# Nanobody design against a RelE/ParE family toxin

The target is a type II toxin-antitoxin system RelE/ParE family toxin from Actinomycetes.

Target sequence: MRDYQTVLTAAALRSLRSVPPRVAEPLVAFIFGSLADAPRRRGKPLQRELEGRWSARRGDYRIVYRLDEDTKTMCLLKIDHRADMYRPR

Starting nanobody, numbered sequentially like the target: DVQLQASGGGSVQAGGSLRLSCVASQNISSFDYMGWYRQVPGSQRERVALISSVSTYYAGSVEGRFTISRDNAKNSIYLQMNNLKPEDSAVYYCRAWTISGYWGQGTQVTVSS

The two are predicted to dock like this:
Amino acid sequence: MRDYQTVLTAAALRSLRSVPPRVAEPLVAFIFGSLADAPRRRGKPLQRELEGRWSARRGDYRIVYRLDEDTKTMCLLKIDHRADMYRPR
Amino acid sequence: DVQLQASGGGSVQAGGSLRLSCVASQNISSFDYMGWYRQVPGSQRERVALISSVSTYYAGSVEGRFTISRDNAKNSIYLQMNNLKPEDSAVYYCRAWTISGYWGQGTQVTVSS
Repeated sequence: MRDYQTVLTAAALRSLRSVPPRVAEPLVAFIFGSLADAPRRRGKPLQRELEGRWSARRGDYRIVYRLDEDTKTMCLLKIDHRADMYRPR
Repeated sequence: DVQLQASGGGSVQAGGSLRLSCVASQNISSFDYMGWYRQVPGSQRERVALISSVSTYYAGSVEGRFTISRDNAKNSIYLQMNNLKPEDSAVYYCRAWTISGYWGQGTQVTVSS
């Protein structure tokens, strides 16, 4: 069974560019390595209207993606920093 | 329902070039990615090239020889295939994907030595 091929969306690329460089490099290594090798095991499926989307955590970051299982393709949708960046709401 | 029409296949001698086209029935900016896959009888479809608005991927066997591109105004993606080899002979399929995936009908590429 081959690893998933990763594809970036524009939103995912913008998210990644906002990550500090020291953190971005190991985060990219995780995304294109361990996560792409086993995206179903390393992440969790999201619910309701987000069904079909997945999320995985690496440090203070949450990676949101979808899986095209017919072609083993992982489509990166965005990368979020933990919610403490969204205070006060 | 999304329809994909692939064209541009044909017969060519080794070392030659072909350009495949895939026209979508809707705005291709609505897809997360599109791509080209190929299949020989009795084998699984294999990835050839993928494209999003910000990234591309190529299979190692075609890197440097094939170029994927997109034209939003024409709702199309293309595959420029240079320095073709007999091993590139296959039916080439276009795929578009967002929540669900869509396949084109395929176009035959035959490379003779």

All structures and outcomes described here are computed predictions that have not been checked by measurement.

## Step 1: V54I

Binder V54, in CDR2, packs against target L8, T9, A10 and L13. The predicted change in binding for V54I is a decrease, so the starting design remains the incumbent. Isoleucine reaches the same residues, while binder S55 loses its hydrogen bond to the target L8 backbone. The extra carbon may crowd a site that valine already fills.

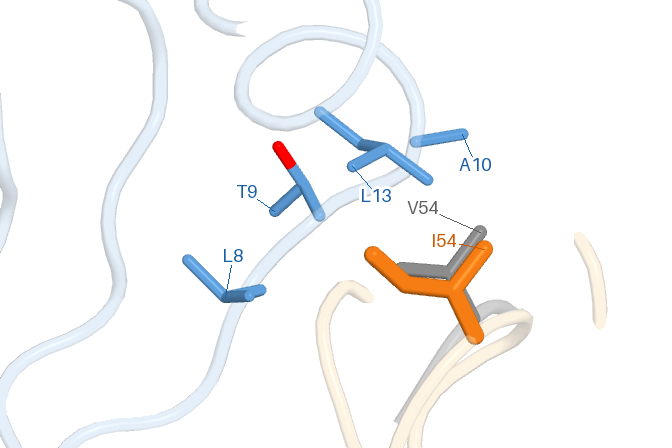
V54I beside target L8, T9, A10 and L13, with the old side chain in gray, the new one in orange and target residues in blue. Dashes in these pictures mark polar contacts in a single prediction; the description keeps to bonds found in a majority of the models.

## Step 2: Y33F

Binder Y33, in CDR1, lies against target V7, D68 and T73 and hydrogen bonds to D68 and T71. The Y33F mutant should bind far less avidly than the incumbent, and it is dropped. The model cannot place it reliably on the target. Phenylalanine lacks only the hydroxyl, which suggests that the hydrogen bonds from this group help anchor the binder.

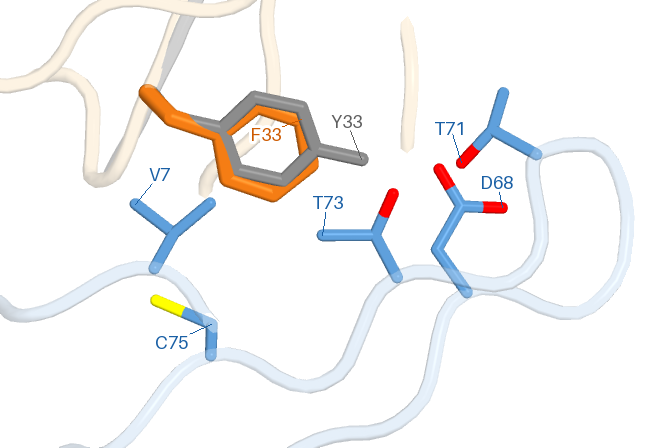
Y33F with target V7, D68, T71, T73 and C75.

## Step 3: Y33L

Leucine now replaces the same tyrosine, whose ring meets target V7, D68 and T73 and whose hydroxyl bonds to D68 and T71. Predicted affinity for Y33L is greatly diminished versus the incumbent, so Y33 stays. Again no dependable complex emerges. An aliphatic side chain offers neither the hydroxyl nor the flat ring, and hydrophobicity alone is apparently not enough here.

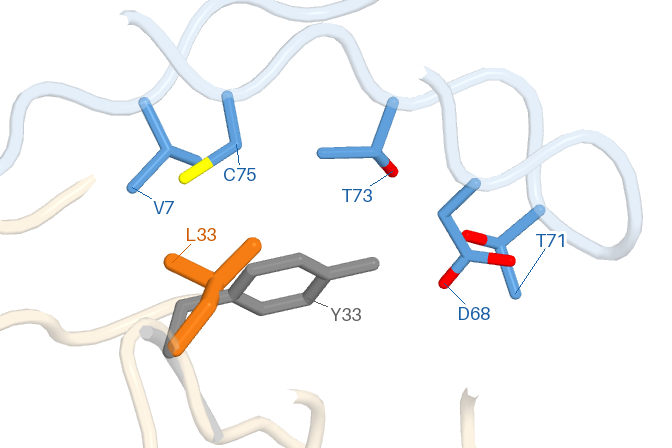
Y33L laid onto the earlier design's pose, with target V7, D68, T71, T73 and C75.

## Step 4: D32W

Binder D32, also in CDR1, rests against target C75. The D32W form is predicted to perform far worse than the incumbent and is discarded. Its position on the target is uncertain, so no new contacts can be described. The indole may be too large, and the substitution also removes a negative charge near target R66.

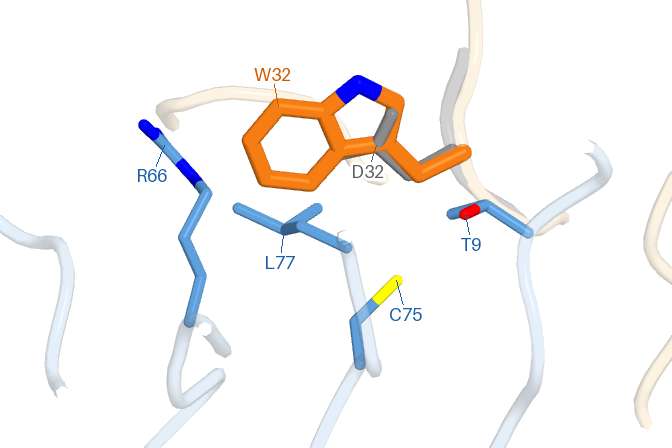
D32W laid onto the earlier design's pose, with target T9, R66, C75 and L77.

## Step 5: D32Y

D32Y puts tyrosine in place of the aspartate that touches target C75. With this substitution, predicted affinity falls sharply, and D32 is kept. The model finds no convincing arrangement of the two chains. A smaller, more polar aromatic does not rescue the position, so added bulk, lost charge or both may be responsible.

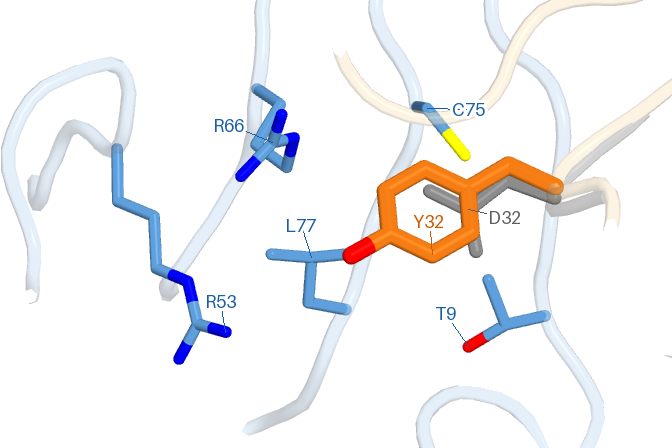
D32Y laid onto the earlier design's pose, with target T9, R53, R66, C75 and L77.

## Step 6: I99L

Binder I99, in CDR3, leans on target R66. The predicted binding outcome for I99L, compared with the incumbent, is a wash, and the substitution is not adopted. Leucine makes the same contact. The two side chains are isomers, and this spot seems indifferent to where the branch falls.

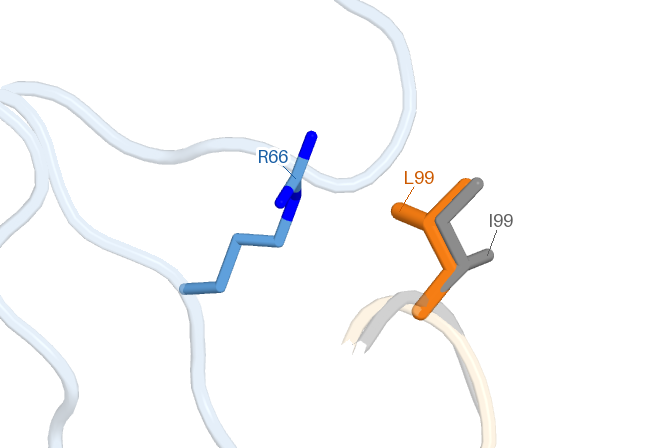
I99L next to target R66.

## Step 7: S55G

Binder S55, in CDR2, hydrogen bonds to the backbone of target L8. The computed change in binding for S55G is a large decrease, so serine remains. The variant has no well-defined binding mode. Glycine removes the hydroxyl and makes the backbone more flexible, either of which could unsettle CDR2 against the target strand.

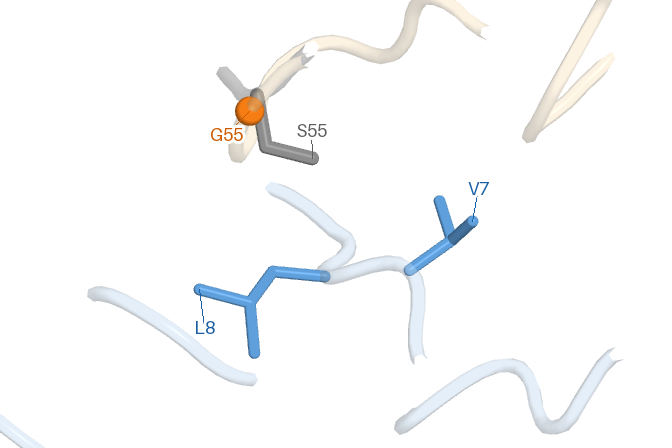
S55G laid onto the earlier design's pose, with target V7 and L8.

## Step 8: S53R

Binder S53, in CDR2, only grazes target A10. The S53R mutant should bind much less avidly than the incumbent and is set aside. The model cannot dock it with any certainty. So light a contact does not explain the result, though a long, charged side chain may be hard to fit beside the target helix.

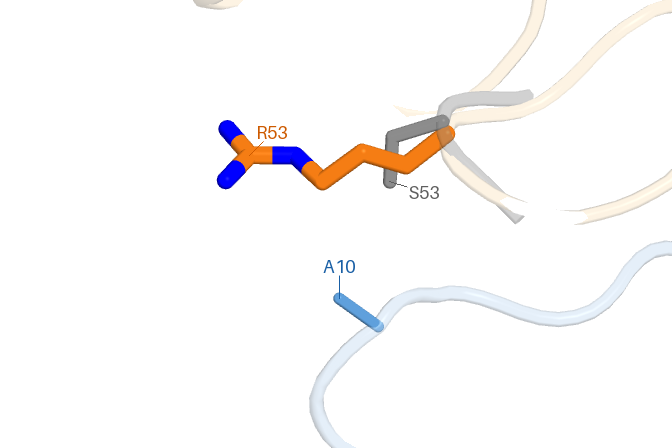
S53R laid onto the earlier design's pose, with target A10.

## Step 9: Y57F

Binder Y57, in CDR2, packs against target Q5. Predicted affinity for Y57F is improved, and this variant becomes the incumbent. Phenylalanine keeps the Q5 contact, while the hydrogen bond from binder S55 to the target L8 backbone drops out. The contacts do not account for the gain. Unlike the hydroxyl of binder Y33, this one has no bonding partner on the target, which may be why it is dispensable.

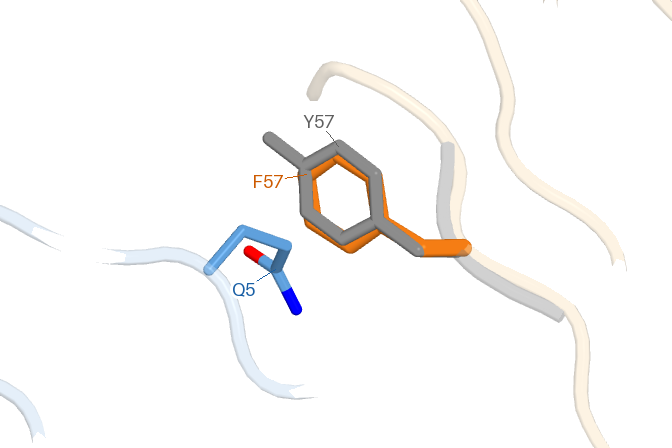
Y57F next to target Q5.

## Step 10: S52T

Binder S52, in CDR2, hydrogen bonds to the backbone of target L8. The S52T form is expected to perform better than the incumbent and is carried forward with Y57F. Threonine preserves the bond and adds packing against target V7 and L8. Its extra methyl probably fills space along this hydrophobic stretch of strand while the hydroxyl keeps its role.

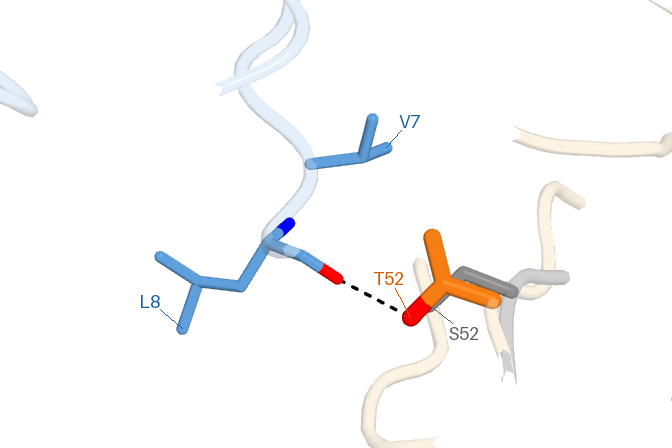
S52T with target V7 and L8.

## Step 11: V54I

V54I is now made on the Y57F+S52T background, where valine still touches target L8, T9, A10 and L13. With this substitution, predicted affinity falls, and V54 stays. Isoleucine has the same neighbors, and this time no contact is lost elsewhere. The missing S55 bond in step 1 is therefore unlikely to be the whole explanation, and a tight fit around valine is more plausible.

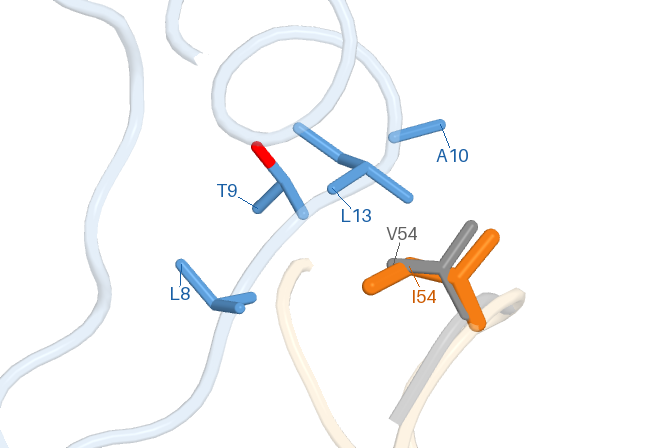
V54I with target L8, T9, A10 and L13.

## Step 12: W97F

Binder W97, in CDR3, lies across target R66, L67 and D68. The predicted binding outcome for W97F is a gain, making Y57F+S52T+W97F the incumbent. Phenylalanine gives up R66, retains L67 and D68, and reaches C75, which binder Y33 now touches too. The smaller ring appears to let both aromatics settle around the target cysteine.

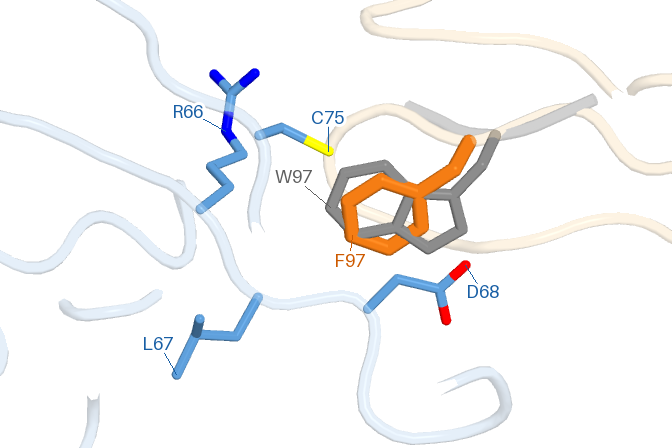
W97F with target R66, L67, D68 and C75.

## Step 13: D32W

In the incumbent, binder D32 forms a salt bridge with target R66 as well as touching C75. The predicted change in binding for D32W on this background is a large decrease, so the aspartate is retained. As in step 4, the model gives no trustworthy complex. Tryptophan cannot form the salt bridge, and the results at this position all point toward a small, acidic residue.

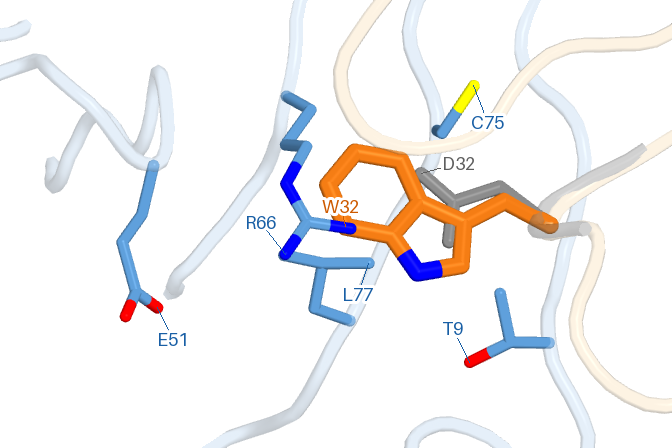
D32W laid onto the earlier design's pose, with target T9, E51, R66, C75 and L77.

## Step 14: F57T

Binder F57 rests on target Q5. The F57T mutant should bind about as well as the incumbent, which stays in place. Threonine hardly reaches Q5, and the bond from binder S55 to the target L8 backbone, which the incumbent has regained, disappears. Ring packing on Q5 therefore seems to contribute little, and the contacts leave tyrosine's poorer showing unexplained.

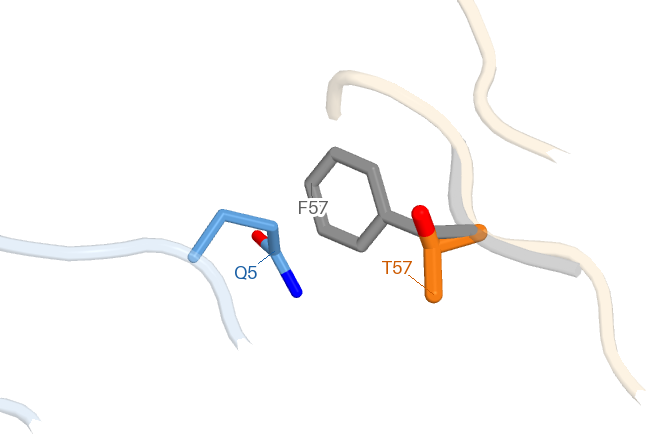
F57T next to target Q5.

## Step 15: F97I

Binder F97 packs against target L67, D68 and C75. Predicted affinity for F97I is greatly diminished versus the incumbent, so phenylalanine stays. The variant cannot be positioned with confidence. Since both tryptophan and phenylalanine support a complex, the site probably needs a flat aromatic face that the shorter, branched isoleucine cannot supply.

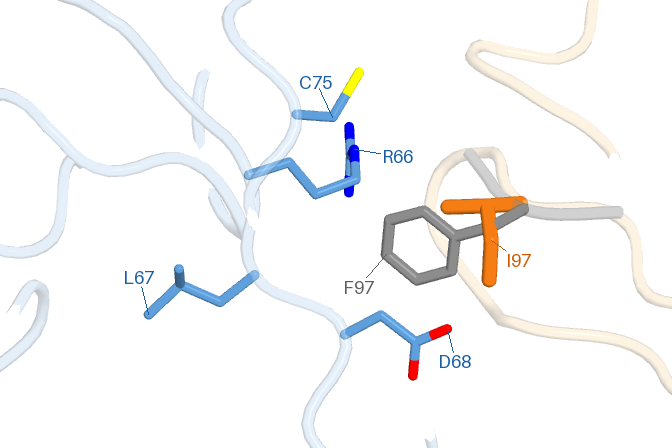
F97I laid onto the earlier design's pose, with target R66, L67, D68 and C75.

## Step 16: Y33W

Binder Y33 now packs against target V7, D68, T73 and C75 and hydrogen bonds to D68, T71 and T73. The Y33W form is predicted to perform worse than the incumbent and is not kept. Tryptophan preserves the packing but none of the hydrogen bonds. Binder F97 shifts from target C75 to R66, and binder T98 loses a hydrogen bond to R66. The large ring may partly make up for the missing hydroxyl, since the loss is milder than with phenylalanine or leucine.

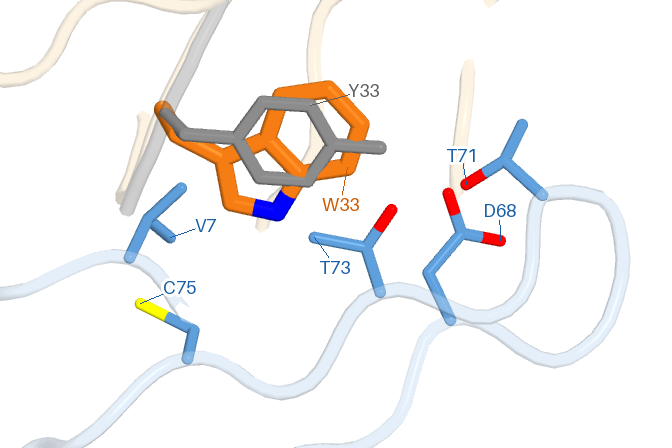
Y33W with target V7, D68, T71, T73 and C75.

## Step 17: T52A

Binder T52 touches target V7 and L8 and hydrogen bonds to the L8 backbone. When it is trimmed to alanine, predicted affinity falls steeply, so threonine is retained. Alanine keeps only the V7 contact. Elsewhere, binder S53 bonds to the target A10 backbone, binder S55 meets target L8, and binder R95 packs against target D70, but these additions do not compensate. Serine and threonine share the backbone bond, which suggests that the hydroxyl is the essential part and the methyl a refinement.

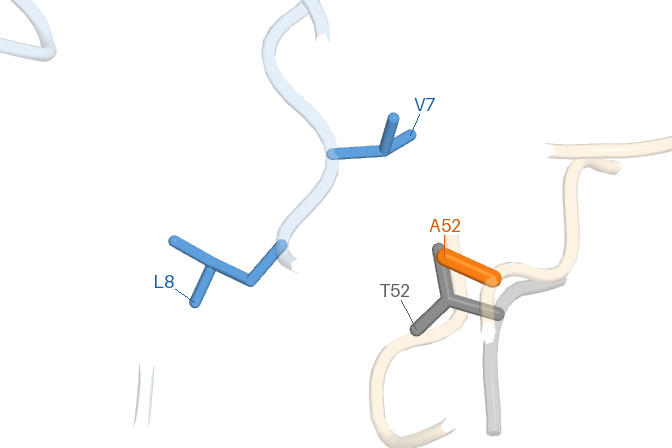
T52A with target V7 and L8.

## Step 18: R95E

Binder R95, in CDR3, forms salt bridges with target D68 and D70 and packs against T71. The predicted binding outcome for R95E is a heavy loss against the incumbent, and arginine stays. Glutamate puts a negative charge close to D68. Binder Y33 also loses its bonds to target T71 and T73, and binder F97 leaves target C75. Replacing attraction with repulsion probably disturbs the whole neighborhood.

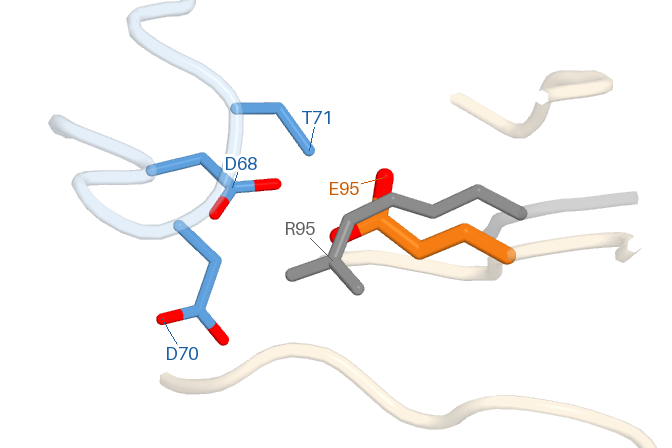
R95E with target D68, D70 and T71.

## Step 19: R95Y

R95Y exchanges the same arginine, paired with target D68 and D70 and touching T71, for a neutral aromatic. The predicted change in binding is a decrease, so the incumbent stands. Tyrosine hydrogen bonds to D68 and packs against D68 and T71. Binder Y33 and F97 both leave target C75, F97 meets R66, and binder T98 loses its bond to R66. A neutral donor avoids the repulsion that glutamate brings but apparently cannot replace the salt bridges.

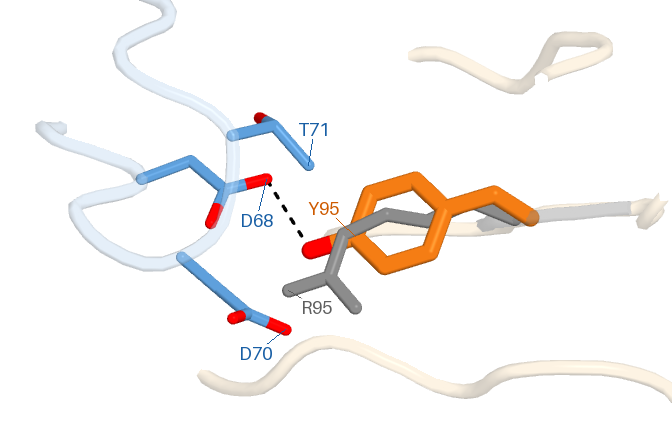
R95Y with target D68, D70 and T71.

## The resulting design

The best design carries S52T+Y57F+W97F. It is predicted to bind far better than the starting nanobody, and its interface is modelled with confidence.

Final sequence: DVQLQASGGGSVQAGGSLRLSCVASQNISSFDYMGWYRQVPGSQRERVALITSVSTFYAGSVEGRFTISRDNAKNSIYLQMNNLKPEDSAVYYCRAFTISGYWGQGTQVTVSS

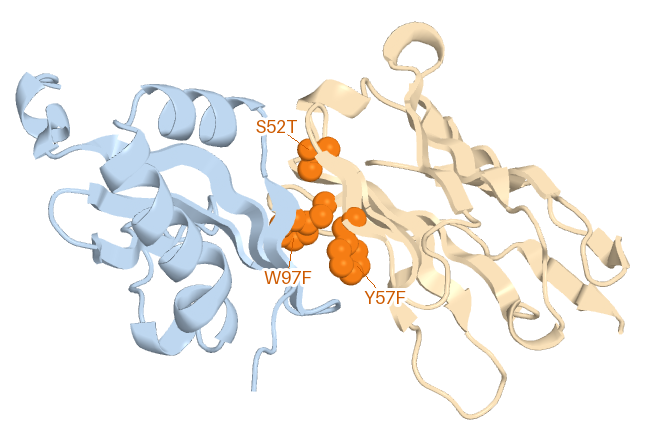
The final complex, with the target in pale blue, the binder in pale orange and side chains that differ from the start as orange spheres.

## What this target wants from a binder

Around target D68 to T73, the predictions favor a positive charge and well-placed hydroxyls. Binder R95 pairs with the acidic D68 and D70, while binder Y33 bonds to D68, T71 and T73. Framework residues Y37, R47 and W103 also contact target T71, although their importance is untested. Nearby, the model prefers phenylalanine at binder position 97, against target L67, D68 and C75, and aspartate at 32, opposite target R66.

Along target V7 to L13, the predictions favor small CDR2 side chains: threonine at 52 to combine a backbone hydrogen bond with packing, valine at 54, and serine at 53 and 55. Binder positions 57 and 99 look more forgiving. Phenylalanine and threonine do about equally well at 57, as do isoleucine and leucine at 99.

The predictions weigh most heavily against removing the hydroxyl at binder positions 33, 52 or 55, and against large aromatics at 32, arginine at 53, an acid at 95 or isoleucine at 97. Extra bulk at 54, tryptophan at 33 and tyrosine at 95 carry smaller but clear predicted costs.